Target, an FHA domain-containing protein from a Hydrogenedentes bacterium: MRYVKVCPRCGHQNDEFAESCERDGEFLGMVPASIAPDTTPESAGTSAGEPGSSDRAEDQSQAEPACGTIQALYLETESGTAYEIRSGWVIGQAHPTSAAQVQLSGLAGLNYVHRSHCQFEFRPDGWHVIAVAQPEYTNPTFVNQTRLMPGQTALLRNGDRLVLANVPLTVRILEV

Starting antibody Fv: VH: QVQLVQSGAEVKKPGASVKVSCKASGYTFTEDNMHWVRQAPGQGLEYMGWIDPDDGETNYAQKFQGRVTMTRDTSISTVYMEVRRLRSDDTAVYYCATIGIGRSVWGQGTLVTVSS VL: DIVMTQSPSSLSASVGDRVTITCRASQNIDIFVHWYQHEPGKAPKLLIYAANNLQGGVTSRFSGSGSGTDFTLTISTLQPEDFATYYCLQTRYDIPTFGGGTKVDIK

Predicted structure:
């Protein structure tokens, strides 16, 4: 079992003590280390079923985002205000005791939004949102009108509607 | 189990005030807004306003601005709704409720009758 | 305030009928509409939340649809316990508003 820092911009797995992503230079000093999924080293004879042998342009159009692709996640309000999201960040209603990295204020419907409503992770297959379970009742997180049960995750795509209880946001995923 | 228990029925004269209580149990009182809804005889449901029990913030429907006051006492997990300058068309059953997204718990209702 | 126009205001139906009730918002309220059942002498009961989500413990005979300004509640096979008044409620803005109600009576 080894720990890694997953780059919030490109998803590259870096050393658990890295200060910057070896792939894209993104600052990792505030990124928590997490347990690495079992991955085949690129030099270790993953001989059977190597998908990287298919580098055709068609694969690019059909493939999940690969490590090394820069994907920035923003959440856009109805007014056009955009919030940048980093991997591991939590979003919720603004409150003096909140530890959320993104604290929403000035929006209609925020009284239904938890202080820690949902969390985001950049994974090998792209950006995911996790509905954060609450101690008593968990107000819903919706992705395109589908409720995530507490603790459930969903893959996000550009243009998806993310609804935090009663507050709608548009998912913006930008490749660079 | 979440319960909302309201004070008993009241009979008032026009011009008087009425204060209805709603005692909550079975959840953390300060975590949900308390909503008030009424239904006059032969009429539909009418939304009145909400109170945040944590800080006492209130928001009233335009029709009730200036006549309705909502307060709470966190030591006994109770909200109060007061209607002043009562008119005969304020005769209704008044409900308190926790209205969340996918959560709905209502009090039993309080009949307020305004008659001369 | 957002006006919720509910239609019809009443209808008569038989057990086994399919019933459709509509609600139109005066402006875009996204998916933030909820459907309640109200029987005389009882508190209102939540059936559908956020346009099309069935509340826990509610029979699957009830379904909801719509987004934006037009919303529908459907009862697929009306049962004796379904004779009640139905309300839509919008929560998109600071003050929720109810529709005028639809009374479903036995034919």
């Amino acid at each position: 079992m080894r720990y890694v820092k997953v780059c919030p911009r490109c998803g590259h797995q870096n050393d658990e003590f890295a200060e910057s992503c070896e792939r894209d230079g993104e600052f990792l000093g505030m990124v928590p280390a997490s347990i690495a999924p079992d991955t085949t080293p690129e030099s270790a004879g993953t001989s059977a079923g190597e998908p990287g042998s298919s580098d055709r342009a068609e694969d690019q159009s059909q493939a999940e985002p690969a490590c090394g692709t820069i994907q920035a996640l923003y959440l856009e309000t109805e007014s056009g205000t955009a919030y940048e999201i980093r991997s591991g960040w939590v979003i919720g209603q603004a409150h003096p005791t909140s530890a959320a990295q993104v604290q929403l204020s000035g929006l209609a419907g925020l009284n239904y939004v938890h202080r820690s409503h949902c969390q985001f992770e950049f994974r090998p297959d792209g950006w995911h949102v996790i509905a954060v379970a609450q101690p008593e009742y968990t107000n819903p997180t919706f992705v395109n009108q589908t409720r995530l049960m507490p603790g459930q995750t969903a893959l996000l795509r550009n243009g998806d509607r993310l609804v935090l209880a009663n507050v709608p946001l548009t998912v913006r995923i930008l490749e660079v | 189990q979440v319960q909302l228990v309201q004070s008993g029925a009241e009979v008032k004269k026009p011009g008087a005030s009425v204060k209805v209580s709603c005692k909550a149990s079975g959840y953390t009182f300060t975590e949900d807004n308390m909503h008030w809804v009424r239904q006059a005889p032969g009429q539909g449901l009418e939304y009145m306003g909400w109170i945040d029990p944590d800080d006492g913030e209130t928001n009233y429907a335009q029709k009730f601005q200036g006549r309705v006051t909502m307060t709470r006492d966190t030591s006994i997990s109770t909200v109060y709704m007061e209607v002043r300058r009562l008119r005969s068309d304020d005769t209704a059953v008044y409900y308190c409720a926790t209205i969340g997204i996918g959560r709905s718990v209502w009090g039993q209702g309080t009949l307020v009758t305004v008659s001369s | 305030d957002i006006v919720m126009t509910q239609s019809p205001s009443s209808l008569s139906a038989s057990v086994g009928d399919r019933v459709t009730i509509t609600c139109r918002a005066s402006q875009n309220i996204d998916i933030f509409v909820h459907w309640y059942q109200h029987e005389p002498g009882k508190a209102p009961k939540l059936l559908i939340y956020a346009a099309n989500n069935l509340q826990g413990g509610v029979t699957s005979r009830f379904s909801g649809s719509g987004s934006g300004t037009d919303f529908t509640l459907t009862i697929s096979t009306l049962q004796p316990e379904d004779f009640a008044t139905y309300y839509c409620l919008q929560t998109r803005y600071d003050i929720p508003t109810f529709g005028g109600g639809t009374k479903v009576d036995i034919k």

The site consisted largely of target loops. It included an uncharged patch formed by Tyr112, Pro140, Phe142, Val163, Ala165 and Asn166, along with the charged residues Glu78, Arg115, Glu136, Arg147 and Arg161. Antibody residues are marked VH or VL and numbered sequentially along each chain; unmarked residues belong to the target. All structures and outcomes described here were computed predictions, unverified by measurement. Each mutant was compared with the baseline, the best design at that point.

In VH Tyr27Trp/Ile99Ser, the original residues had only grazed Glu136 and Tyr112, respectively. The mutant was predicted to bind worse and was dropped. Both replacements packed against those partners, but VH Ile101 lost its contact with Phe142 and its backbone hydrogen bond to Tyr137, suggesting that a shift in CDR-H3 outweighed the gains.

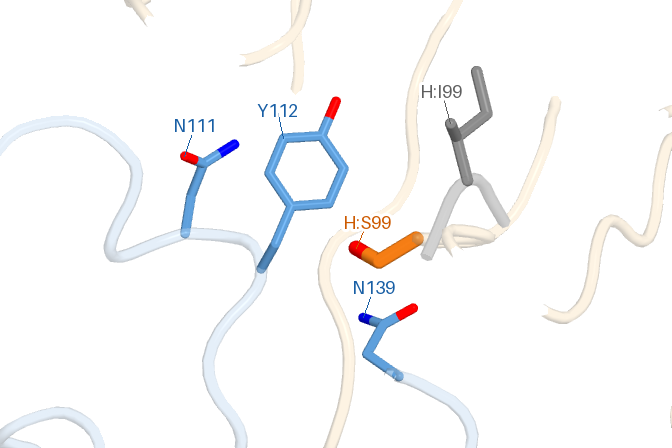
VH Ile99Ser near Asn111, Tyr112 and Asn139, with the old binder laid onto the new pose (old side chain gray, new orange, target residues blue). The close-ups each come from a single predicted structure, whose polar contacts are dashed; the description keeps to bonds found in a majority of the models.

VL Asp30Gln/Thr91Tyr replaced an aspartate that formed a salt bridge with Arg161 close to Glu78, and a threonine hydrogen-bonded to Asn166. Against the target, this mutant was predicted to perform far worse than the baseline. No reliable pose emerged. Loss of the charge pair or crowding near Asn166 may have been responsible.

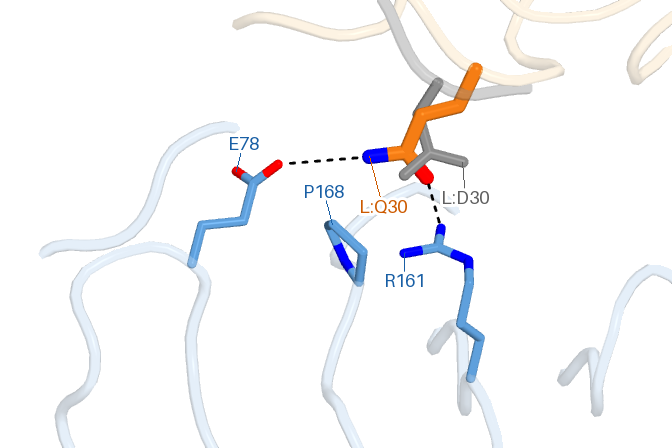
VL Asp30Gln with Glu78, Arg161 and Pro168.

VL Tyr49Gln/Arg92Leu changed a framework tyrosine that lay against Phe142 and hydrogen-bonded to Arg147, and a CDR-L3 arginine that paired with Glu78 and touched Pro168. With both in place, predicted binding was far weaker than for the baseline. The antibody could not be placed with confidence, perhaps because an aromatic surface and a salt bridge had been removed together.

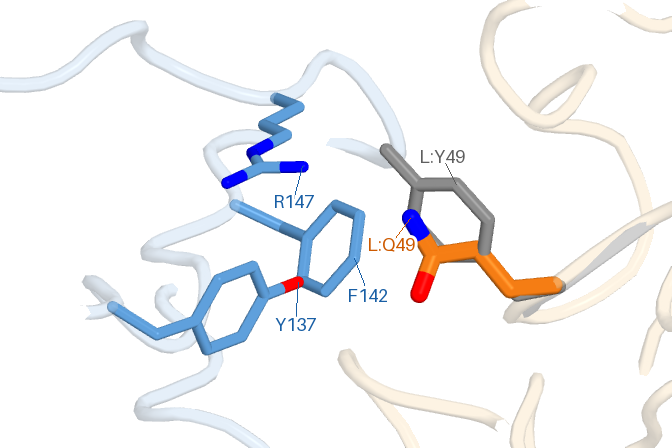
VL Tyr49Gln laid onto the earlier design's pose, with Tyr137, Phe142 and Arg147.

VH Ile101Leu/VL Phe32Trp altered two residues facing the uncharged patch. The isoleucine had contacted Tyr112, Pro140, Phe142, Ala165 and Asn166, and the phenylalanine Val163, Asn166 and Pro168. The mutant was discarded, with far worse computed binding. Its pose was uncertain, but as both changes preserved hydrophobic character, shape probably mattered at one or both positions.

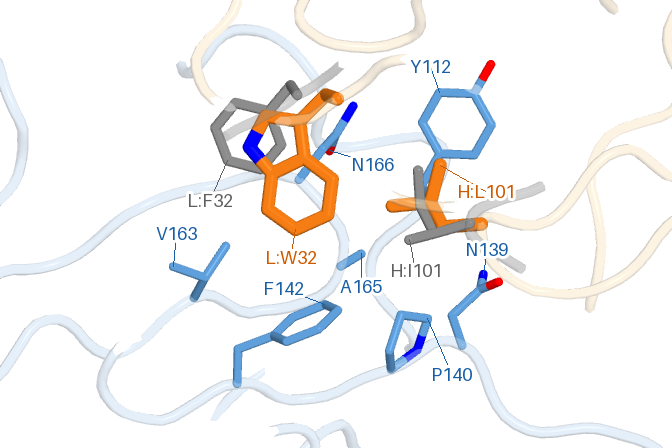
VH Ile101Leu/VL Phe32Trp among Tyr112, Pro140, Phe142, Val163 and Asn166.

VH Ile101Thr/Gly102Trp changed the same isoleucine and the adjoining glycine, both of which made backbone hydrogen bonds to Tyr137. In the prediction, it performed far worse than the baseline. No dependable contacts could be assigned. Threonine offers less nonpolar surface, and tryptophan may not have fitted in the glycine's place.

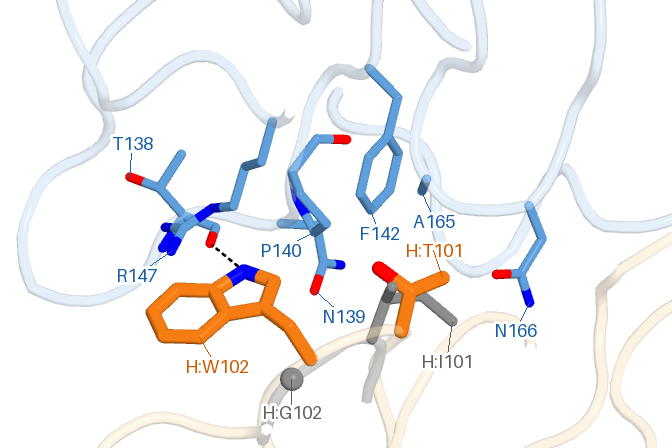
VH Ile101Thr/Gly102Trp with Asn139, Pro140, Phe142, Arg147 and Asn166.

VH Thr28Arg/VL Asp30Tyr replaced the threonine hydrogen-bonded to Glu136 and the aspartate paired with Arg161. With these changes, modelled binding was much weaker than for the baseline. The arginine only brushed Glu136, while the tyrosine hydrogen-bonded to Glu78 and packed against it and Pro168. These contacts apparently did not compensate for the lost polar interactions.

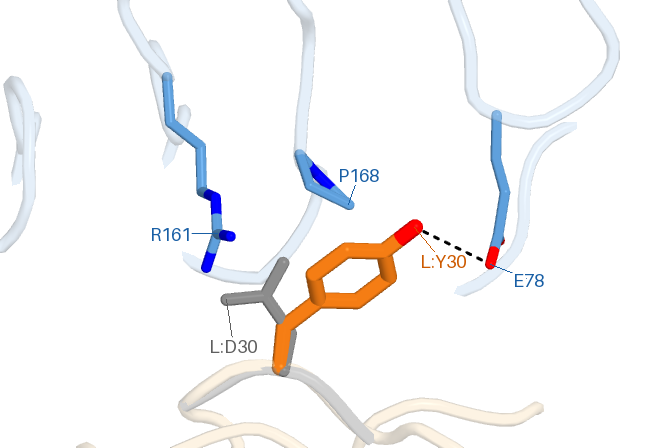
VL Asp30Tyr with Glu78, Arg161 and Pro168, the old binder superposed on the new pose.

In VL Ile31Met/Tyr93Gly, the CDR-L1 isoleucine had touched Gln145, whereas the CDR-L3 tyrosine had no persistent contact. The mutant was predicted to bind better and was kept as the baseline. Methionine retained Gln145 and also reached Phe142 and Val163, while glycine made no steady contact. A longer, flexible side chain plausibly covered the hydrophobic surface better, although the two changes were not tested separately.

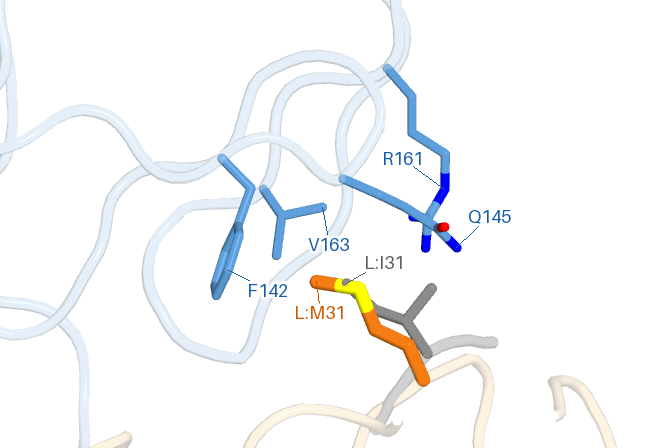
VL Ile31Met with Phe142, Gln145, Arg161 and Val163.

VH Tyr27Arg/VL Tyr49Glu replaced two tyrosines, the first at the edge of Glu136 and the second against Phe142 and Arg147. Its predicted performance fell far below the baseline. The arginine gained packing and a backbone hydrogen bond with Glu136, and the glutamate formed a salt bridge with Arg147 but did not pack against Phe142. Charge complementarity seemed a poor substitute for one or both rings.

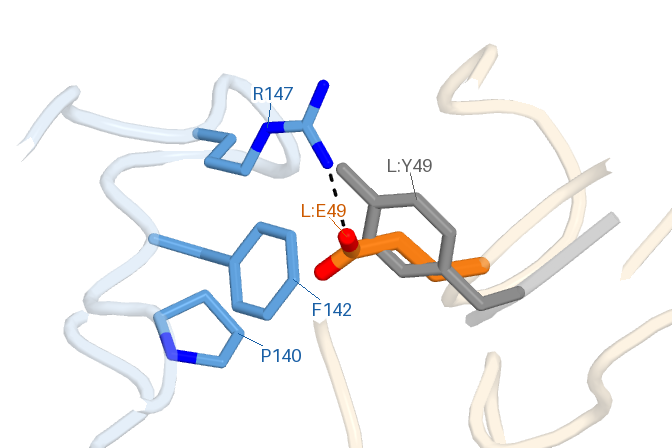
VL Tyr49Glu with Pro140, Phe142 and Arg147.

VH Asp55Ser/VL Pro96Asp changed a CDR-H2 aspartate with no stable contact and a CDR-L3 proline that scarcely reached Tyr112. With this pair in place, predicted binding was stronger, and the mutant became the baseline. The new aspartate packed against Tyr112 and hydrogen-bonded to it, and the serine lightly touched His95. VH His35 also met Tyr112, and VH Asn33 bonded to the Asn111 backbone, although some contacts elsewhere were lost. A compact partner for the Tyr112 hydroxyl may have contributed.

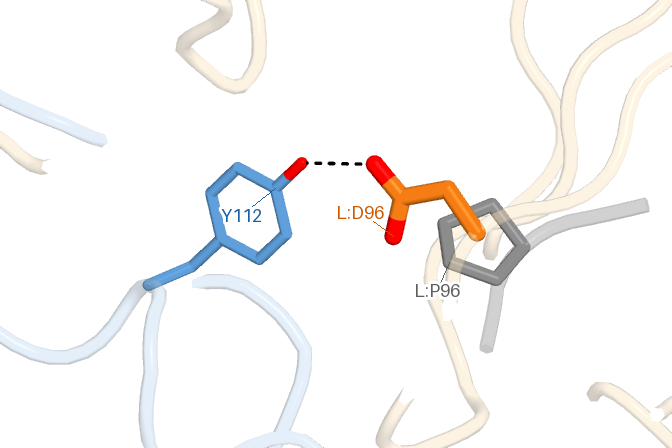
VL Pro96Asp beside Tyr112.

VL Asp30Tyr/Arg92Phe replaced the salt-bridge partners of Arg161 and Glu78; the antibody's arginine had also bonded to the Asn166 backbone. The mutant was dropped, as it was expected to bind far worse. Both rings packed against Pro168, and the tyrosine again hydrogen-bonded to Glu78, but both salt bridges were gone, which was the likely cost.

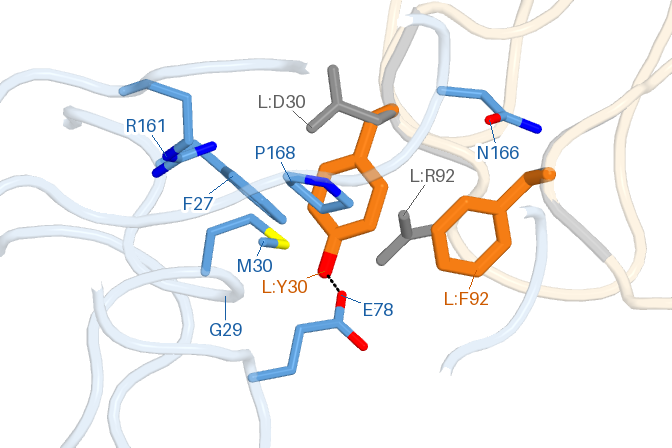
VL Asp30Tyr/Arg92Phe near Glu78, Arg161, Asn166 and Pro168, with the old binder laid onto the new pose.

In VH Glu57Asn/Gly102Ser, the glutamate had no lasting contact and the glycine had its backbone bond to Tyr137. The mutant was predicted to perform on par with the baseline, which was left unchanged. The asparagine made no steady contact, and the serine skimmed Thr138, Asn139, Pro140 and Arg147. CDR-H3 lost its backbone bonds to Tyr137, possibly offset by gains such as VH Ile101 against Asn139 and VL Phe32 against Pro168.

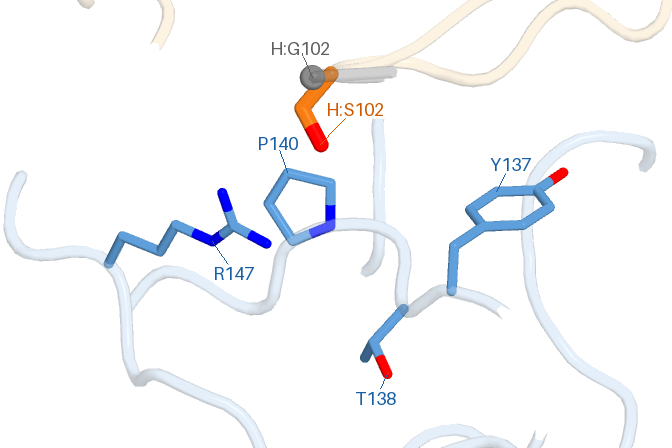
VH Gly102Ser with Tyr137, Thr138, Pro140 and Arg147.

VH Thr98Phe/VL Ala51Thr changed residues in CDR-H3 and CDR-L2 that had no steady contact with the target. With these changes, computed binding was stronger than for the baseline, and both were carried forward. Neither new residue engaged the target, so direct contacts did not explain the result. An indirect adjustment of the loops was possible: VH Glu31 gained contacts with Arg115 and VL Phe32 with Pro168, while others, including VH Asp54 with His95, disappeared.

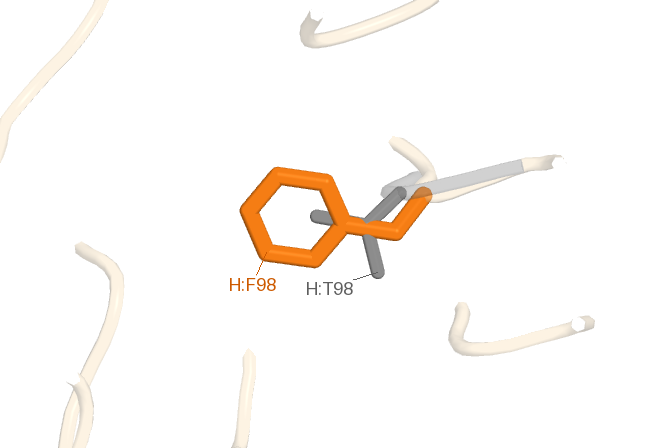
VH Thr98Phe, with no target residue close enough to be drawn.

VL Asn53Gly/Asp96Tyr replaced an asparagine in marginal contact with Phe142 and the aspartate bonded to Tyr112. The mutant was predicted to bind far worse and was set aside. The glycine had no stable contact, and the tyrosine preserved both packing and hydrogen bonding with Tyr112. However, VH Asp52 lost its salt bridge to Arg115 and VH Asn33 its bond to Asn111, suggesting that the larger ring may have displaced VH from the target.

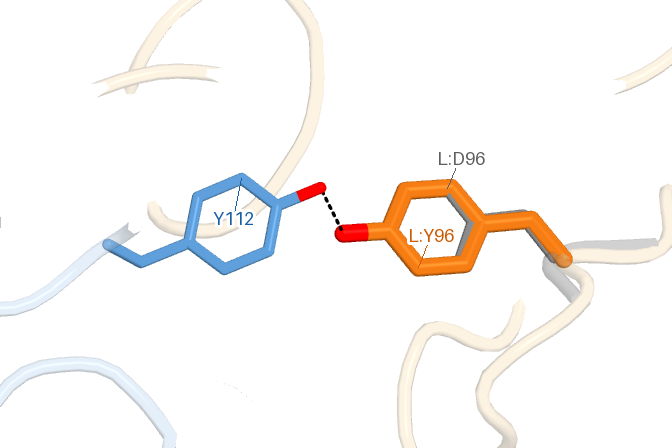
VL Asp96Tyr beside Tyr112, the old binder superposed on the new pose.

VH Tyr27His/Gly102Lys changed the tyrosine, by then packed against Glu136, and the glycine bonded to Tyr137. It was predicted to perform worse than the baseline and was not retained. Histidine kept the Glu136 contact, but lysine lay near the like charge of Arg147, and the backbone bonds to Tyr137 were lost. Because the serine mutant had lost those bonds without a net penalty, repulsion or bulk seemed a likelier cause, though a cost from histidine could not be excluded.

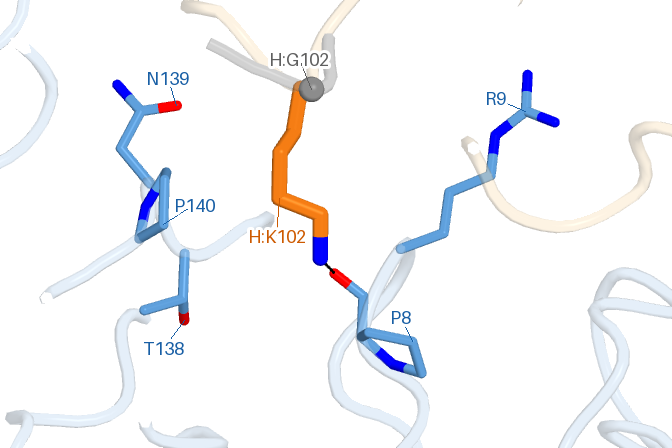
VH Gly102Lys with Pro8, Arg9, Thr138, Asn139 and Pro140, the old binder laid onto the new pose.

The best design combined VH Asp55Ser/Thr98Phe with VL Ile31Met/Ala51Thr/Tyr93Gly/Pro96Asp. It had a confidently modelled interface and was predicted to bind far better than the starting antibody.

Final sequence: VH: QVQLVQSGAEVKKPGASVKVSCKASGYTFTEDNMHWVRQAPGQGLEYMGWIDPDSGETNYAQKFQGRVTMTRDTSISTVYMEVRRLRSDDTAVYYCAFIGIGRSVWGQGTLVTVSS VL: DIVMTQSPSSLSASVGDRVTITCRASQNIDMFVHWYQHEPGKAPKLLIYATNNLQGGVTSRFSGSGSGTDFTLTISTLQPEDFATYYCLQTRGDIDTFGGGTKVDIK

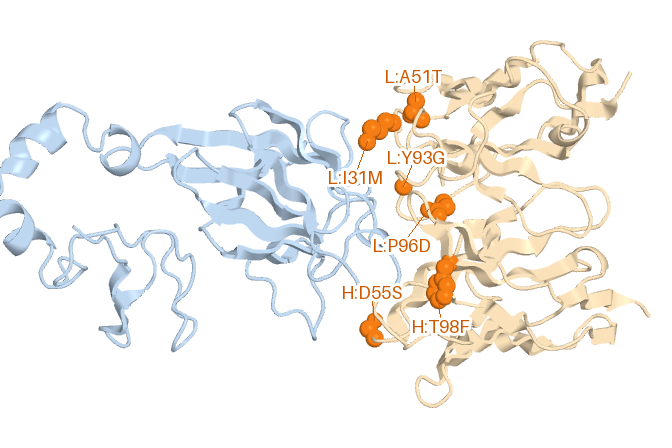
The whole final complex, with the target pale blue, the antibody pale orange and side chains that differ from the start as orange spheres.

Overall, the predictions favored closely fitted hydrophobic residues on the uncharged patch: isoleucine at VH 101 against Tyr112, Pro140 and Ala165, phenylalanine at VL 32 against Val163 and Pro168, and methionine at VL 31 reaching Phe142. Around these, they favored salt bridges from VL Asp30 to Arg161, VL Arg92 to Glu78, and VH Asp52 and VH Asp54 to Arg115. Compact polar residues suited Tyr112 (VL Asp96) and Asn166 (VL Thr91), tyrosines suited Arg147 (VL Tyr49) and Glu136 (VH Tyr27), and VH 102 was best kept small.

The predictions disfavored trading the VL salt bridges for neutral packing, replacing those two tyrosines, reshaping VH Ile101 or VL Phe32, adding large rings at VL 91 or VL 96, and putting bulk or positive charge at VH 102. Because all changes were made in pairs, each preference at a single position remained an inference.